# Substitutions in a minibinder against CsgC

The target was the curli assembly protein CsgC from Bacteroidia.

Target sequence: MISKLIIFSSLYFCFNVLNIEKQLPVKVWIDIEGELPNLSLKAMLLNNGDKDLSLSYVLKITKKGRLGESNSLQKGAFIAAQNKITSLSESRMNLRKGDKLIARLLVYHDKIIVAQDSVVFHGDNY

Starting binder sequence: DILRLIIMVIYYAIQIVWTIRDIRLLKEYLEKIEEKMRKNGATRISEARVRRYKRMIREDYRELRRLLKLYFEAAEELSEEIERELQ

All structures and effects described here are model-based predictions, and none has been tested experimentally.

1. With the binder carrying asparagine in place of Trp18 and lysine in place of both Arg44 and Arg49, predicted affinity was essentially unchanged. Asn18 kept a backbone hydrogen bond to target Asn48 but gave up the tryptophan's packing. Lys44 still lay against target Tyr126, without the hydrogen bond to target Asn125. Lys49 preserved the salt bridges to target Asp31 and Glu33. The starting design remained the running best.

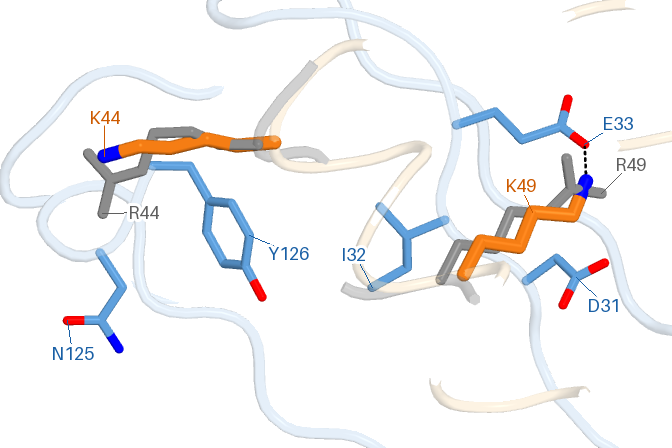
Lysine in place of Arg49 and Arg44 near target Asp31, Glu33, Asn125 and Tyr126, with old side chains gray, new ones orange and target residues blue. These views use one predicted model apiece and draw its polar contacts as dashes; the description keeps to bonds found in a majority of the models.

2. This variant had asparagine in place of Arg21, methionine in place of Ala48 and lysine in place of Arg52. The predicted verdict was destabilizing for binding. Asn21 kept arginine's contacts with target Asn48, Met48 touched target Phe121 instead of Tyr126, and Lys52 switched its salt bridge from target Asp31 to Asp117. These exchanges did not clearly explain the loss.

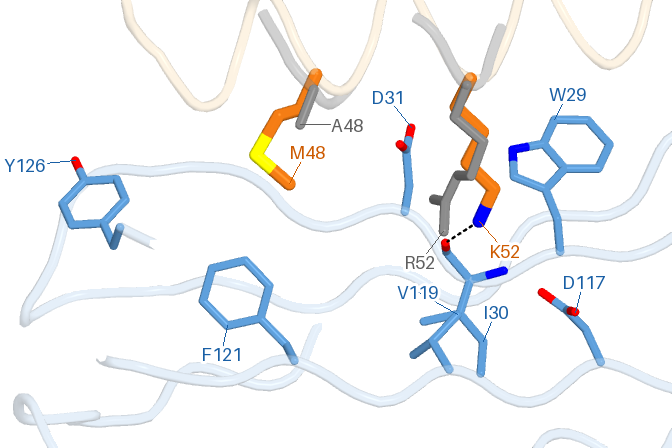
Lysine in place of Arg52 and methionine in place of Ala48, with target Asp31, Asp117, Phe121 and Tyr126.

3. Introduced together, methionine in place of Ile6, asparagine in place of Arg49 and tryptophan in place of Arg52 were a major setback for predicted binding. No reliable bound arrangement emerged. Ile6 had made no lasting contact, whereas both arginines had paired with target Asp31, so removing the positive charges over this acidic strand was a plausible cause.

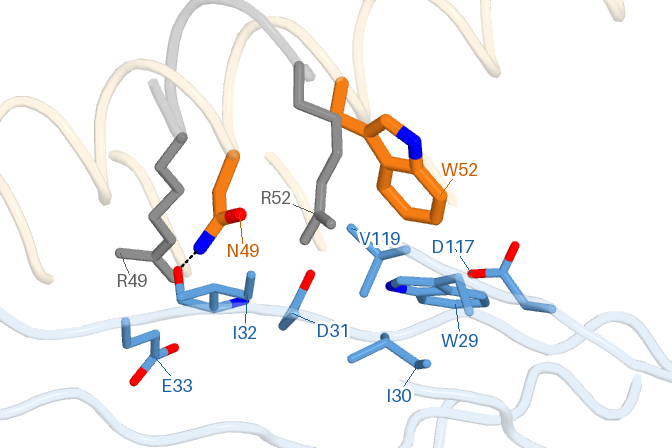
Asparagine in place of Arg49 and tryptophan in place of Arg52, with target Trp29, Asp31 and Glu33.

4. With threonine in place of Asp22, tryptophan in place of Leu25 and lysine in place of Met56, predicted binding worsened sharply. Thr22 could not keep the salt bridge to target Lys27. Trp25 and Lys56 touched the same residues as their predecessors, but the binder shifted and its Leu26 lost target Leu46. The bulky tryptophan may have been hard to fit where leucine had sat.

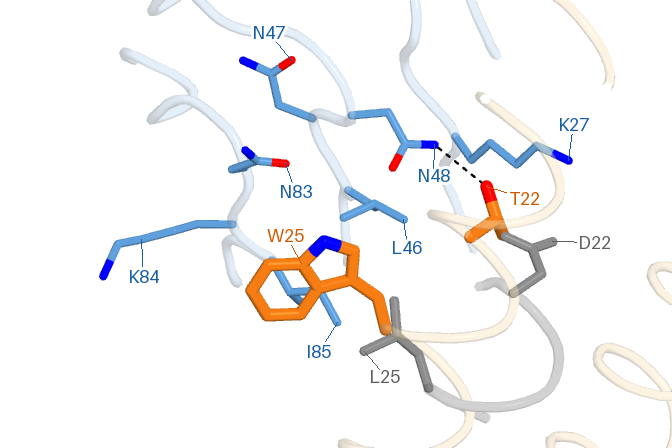
Tryptophan in place of Leu25 and threonine in place of Asp22, with target Lys27, Leu46, Asn83 and Ile85.

5. Once asparagine in place of Trp18, glutamate in place of Arg49 and leucine in place of Arg52 were introduced, predicted affinity fell steeply. Glu49 brought a negative charge close to target Asp31 and Glu33, probably turning attraction into repulsion. Leu52 touched target Asp31 but lost the salt bridge and the hydrogen bond to the backbone of target Ile30. The binder shifted, and Asn18 again made only its backbone bond.

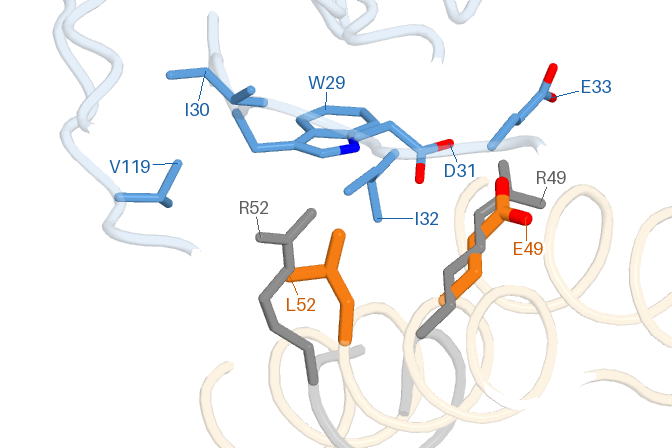
Glutamate in place of Arg49 and leucine in place of Arg52, with target Ile30, Asp31 and Glu33.

6. In the variant with aspartate in place of Arg21 and glutamine in place of both Leu26 and Ile45, the binder's predicted hold was much weaker. The complex could not be modelled with confidence. Leu26 had rested on target Trp29 and Leu46, and Ile45 on a patch including target Phe121 and Tyr126. Polar amides probably suited these hydrophobic surfaces poorly, though the charge reversal at position 21 may also have contributed.

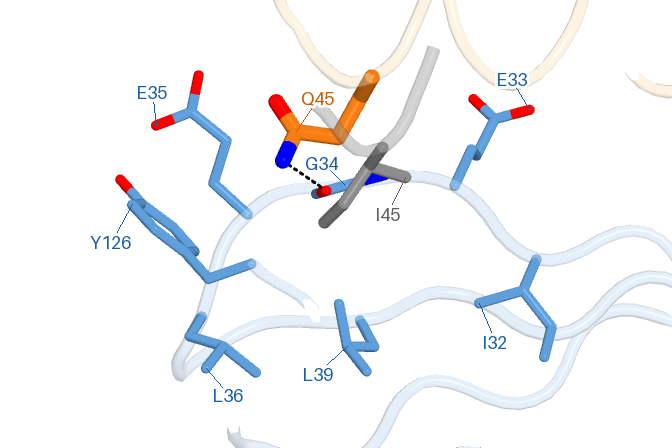
Glutamine in place of Ile45, with target Glu33, Glu35, Leu39 and Tyr126.

7. After the introduction of alanine in place of Tyr29, leucine in place of Arg49 and alanine in place of Val50, predicted affinity was about the same. Ala29 lost target Met44 and only grazed target Ile85. Leu49 lay against target Asp31 and Glu33 without salt bridges, and position 50 made no steady contact. Neither the tyrosine ring nor the charge at 49 therefore seemed essential, at least with Arg52 present.

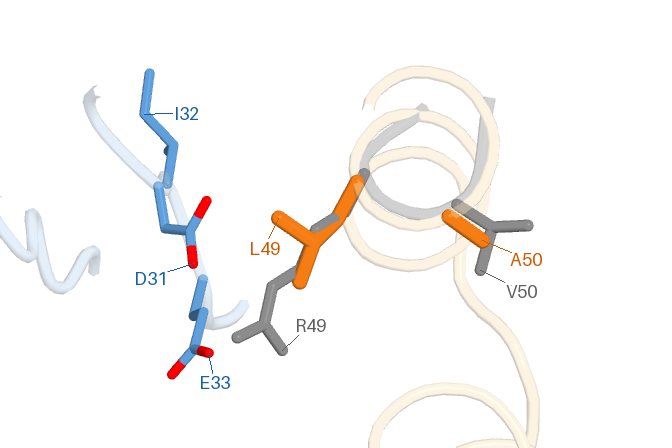
Leucine in place of Arg49 and alanine in place of Val50, with target Asp31, Ile32 and Glu33.

8. The substitutions here were arginine in place of Leu3, tyrosine in place of Leu26 and phenylalanine in place of Tyr29. They were predicted to destabilize binding. Tyr26 kept target Trp29 but lost Leu46, Phe29 kept target Ile85 but lost Met44, and Arg3 made no lasting contact. The binder also moved. Since even alanine had been tolerated at 29, the larger ring at 26 was the likelier culprit.

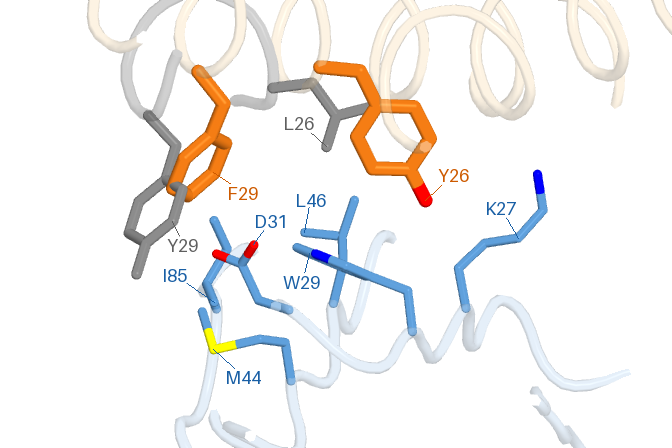
Phenylalanine in place of Tyr29 and tyrosine in place of Leu26, with target Trp29, Met44, Leu46 and Ile85.

9. In combination, tyrosine in place of Arg21, asparagine in place of Leu25 and methionine in place of Arg44 proved a large setback for modelled binding. Tyr21 lost the hydrogen bond to the backbone of target Asn48. Asn25 bonded to target Asn83 but no longer covered target Lys84 and Ile85, probably a poor trade. Met44 retained target Tyr126, as lysine had.

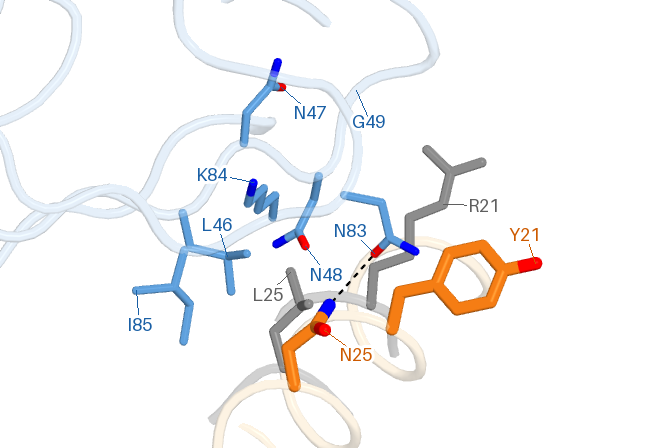
Asparagine in place of Leu25 and tyrosine in place of Arg21, with target Leu46, Asn48, Asn83 and Ile85.

10. For glutamate in place of Leu3, isoleucine in place of Leu26 and glutamate in place of Arg49, computed binding worsened greatly. No dependable complex was obtained. As in variant 5, repulsion from target Asp31 and Glu33 was a likely factor, but the other substitutions could not be cleared.

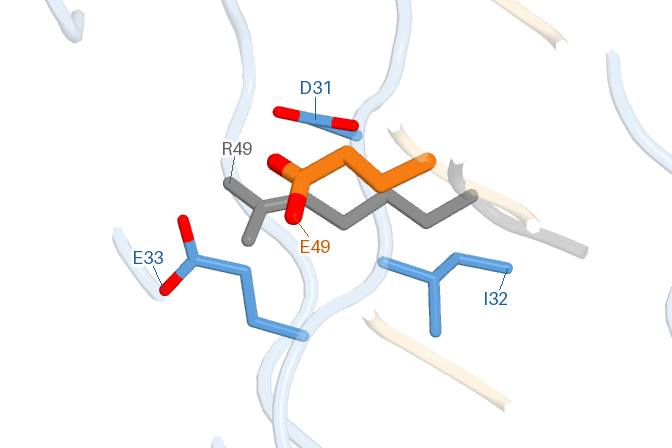
Glutamate in place of Arg49, with target Asp31, Ile32 and Glu33.

11. With arginine in place of Val17, asparagine in place of Trp18 and lysine in place of Arg44, predicted affinity rose. Valine had made no steady contact, but Arg17 reached target Asp50 in a loop and formed a salt bridge. Asn18 both bonded to and packed against target Asn48, and Lys44 stayed on target Tyr126. Asn18 and Lys44 had appeared in the neutral variant 1, which pointed to Arg17, although that variant had also altered position 49. All three substitutions were carried forward in the new running best.

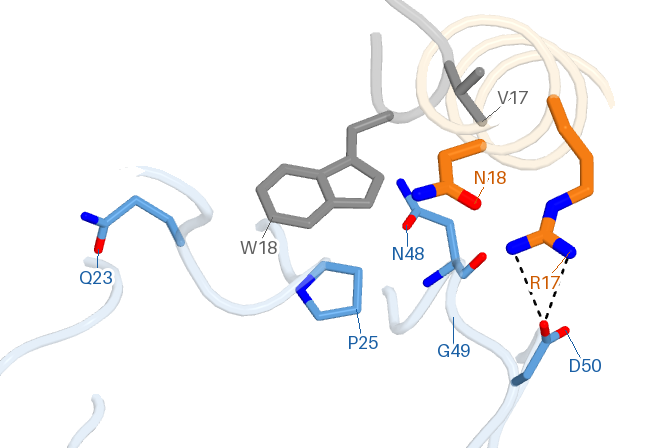
Asparagine in place of Trp18 and arginine in place of Val17, with target Pro25, Asn48 and Asp50.

12. In the variant bearing isoleucine in place of Leu3, histidine in place of Leu25 and leucine in place of Ile45, the modelled hold on the target was weaker. Ile3 lacked the contacts that Leu3 had by then made with target Ile7 and Leu11. His25, like asparagine before it, gained a hydrogen bond to target Asn83 while losing target Lys84 and Ile85. Leu45 merely exchanged target Glu35 for Gly34. Thinner packing along the binder's first helix may have explained the decline.

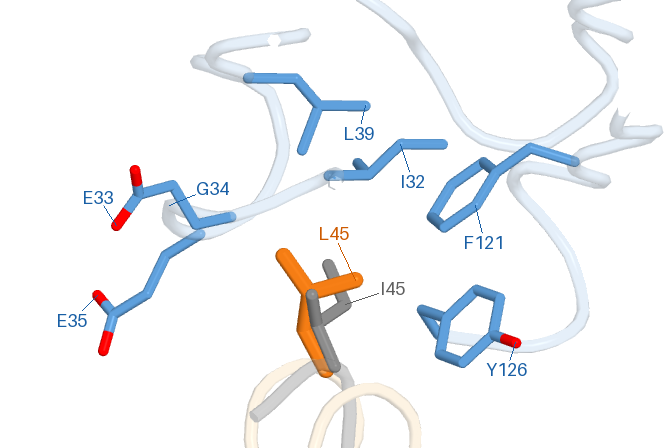
Leucine in place of Ile45, with target Gly34, Glu35, Phe121 and Tyr126.

13. Following glutamate in place of Asp1, tryptophan in place of Leu3 and proline in place of Leu26, predicted affinity was greatly reduced. Neither Glu1 nor Trp3 engaged the target steadily. Pro26 lost target Trp29, and the binder's Asp22 lost its salt bridge to target Lys27. Proline lacks the backbone NH that a helix needs, so it may have distorted this stretch.

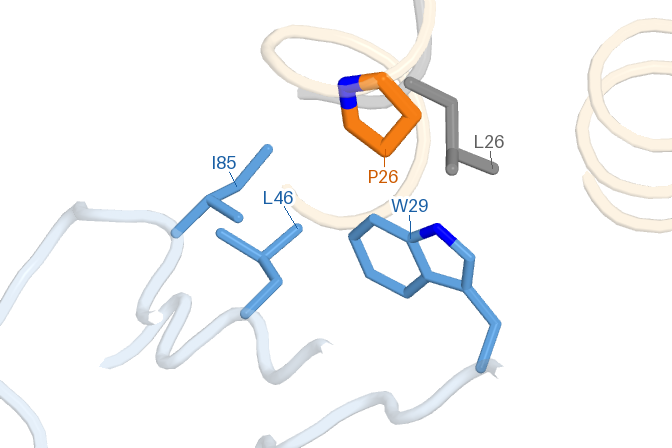
Proline in place of Leu26, with target Trp29, Leu46 and Ile85 and the old binder overlaid on the new pose.

14. This variant combined serine in place of Asp22, alanine in place of Glu31 and methionine in place of Ala48. It was predicted to stabilize binding. Ser22 replaced the salt bridge to target Lys27 with a hydrogen bond and still packed against target Leu46 and Asn48. Met48 spanned target Phe121 and Tyr126, where alanine had reached only the tyrosine. Ala31 made no steady contact. The added hydrophobic cover may have helped, but Met48 had also been in the weaker variant 2 and could not take sole credit. This became the running best, with all three substitutions retained.

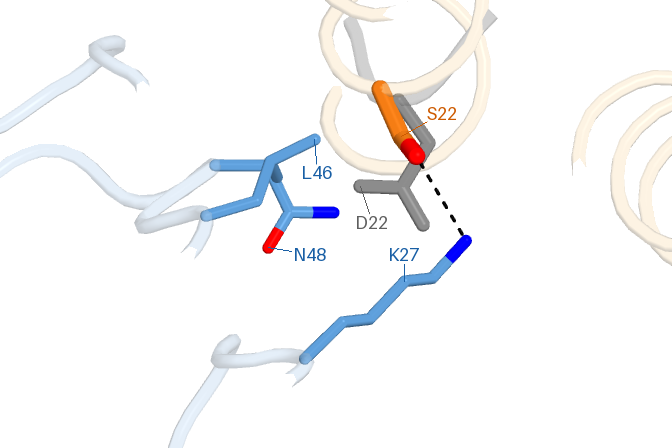
Serine in place of Asp22, with target Lys27, Leu46 and Asn48.

15. Introduced into this binder, leucine in place of Met8, isoleucine in place of Arg17 and lysine in place of Arg52 were neutral for predicted binding. Position 8 made no steady contact. Ile17 gave up the salt bridge to target Asp50, suggesting that it was dispensable in this setting. Lys52 kept arginine's links to the target Ile30 backbone and Asp117, and added packing against target Trp29, which may have compensated. The running best stood.

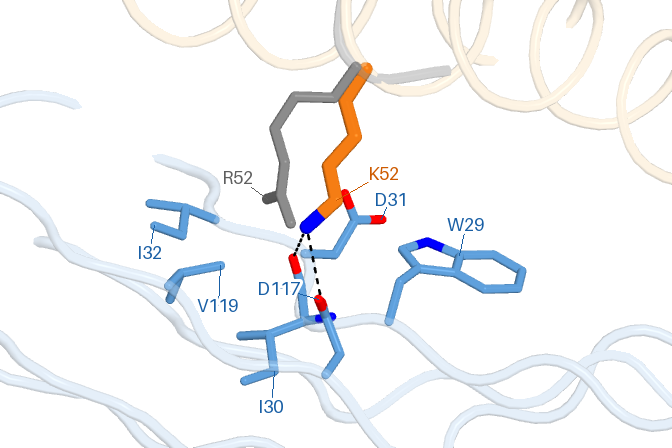
Lysine in place of Arg52, with target Trp29, Ile30 and Asp117.

16. With tryptophan in place of Asn18, aspartate in place of Ser22 and valine in place of Ala75, predicted binding worsened. The restored starting residues regained packing on target Pro25 and the salt bridge to target Lys27, while Val75 made no steady contact. On the binder's second helix, however, Ile45 slipped from target Glu35 and Phe121 toward Leu39. The smaller residues at 18 and 22 may have let the two helices settle better together on the target.

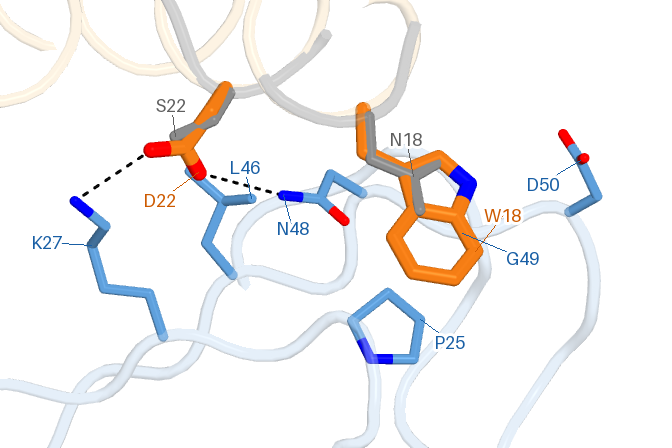
Tryptophan in place of Asn18 and aspartate in place of Ser22, with target Pro25, Lys27, Leu46 and Asn48.

17. With alanine in place of Arg4, glutamine in place of Leu25 and leucine in place of Arg49, computed affinity fell. Ala4 scarcely reached target Phe13, which the binder's Ile7 also lost. Gln25 bonded to the backbone of target Asn83 but lost target Lys84, and Leu49 gave up its salt bridges. Because Leu49 had been tolerated in variant 7, suspicion fell more on positions 4 and 25.

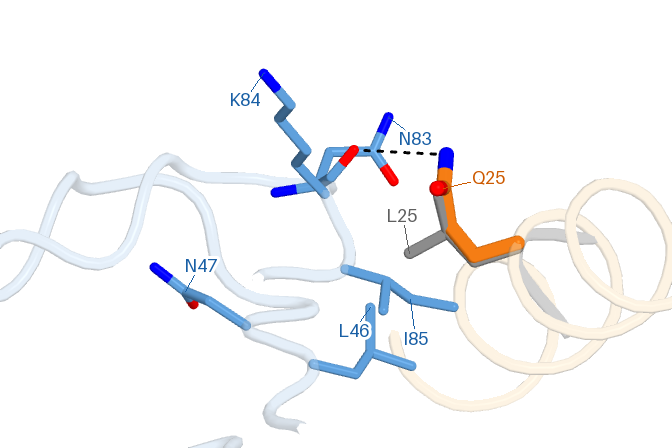
Glutamine in place of Leu25, with target Leu46, Asn83, Lys84 and Ile85.

The best design overall was variant 14, whose confidently modelled complex was predicted to bind far better than the start. It differed from the starting binder by Arg17, Asn18, Ser22, Ala31, Lys44 and Met48.

Final binder sequence: DILRLIIMVIYYAIQIRNTIRSIRLLKEYLAKIEEKMRKNGATKISEMRVRRYKRMIREDYRELRRLLKLYFEAAEELSEEIERELQ

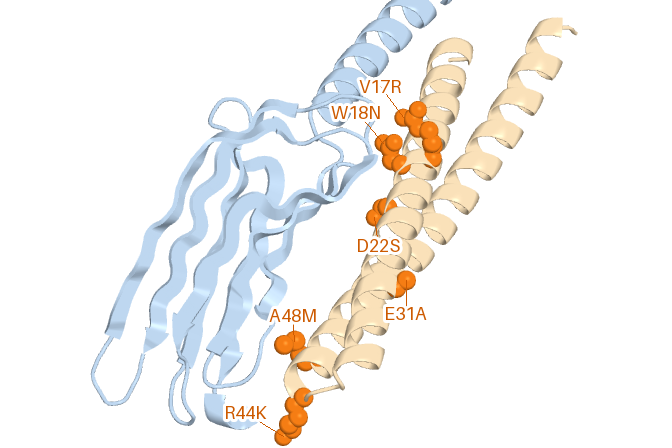
The whole final complex, with the target pale blue, the binder pale orange and side chains differing from the start as orange spheres.

Although no substitution was tested alone, the predictions favored a hydrophobic center on the binder's first helix: Leu25 against target Leu46, Lys84 and Ile85, and Leu26 against target Trp29 and Leu46. Every variant that changed either leucine fared worse. Nearby, they favored small polar Asn18 and Ser22 beside target Asn48, with Arg21 reaching the loop from target Asn48 to Asp50. Arg17 supplied a salt bridge there but appeared replaceable, as did the binder's Tyr29.

On the second helix, the predictions favored hydrophobic Ile45 and Met48 over target Phe121 and Tyr126, and a long positive side chain at 52 near the target Ile30 backbone and Asp117. Position 49 accepted arginine, lysine and, in one setting, leucine opposite target Asp31 and Glu33. Tyr53, Met56 and Asp60 completed the contacts with target Trp29, Asp31 and Lys27, though their importance was little tested. The predictions argued against a negative charge at 49, loss of the positive charge at 52, polar or aromatic residues at 25 and 26, and proline within the contact helix.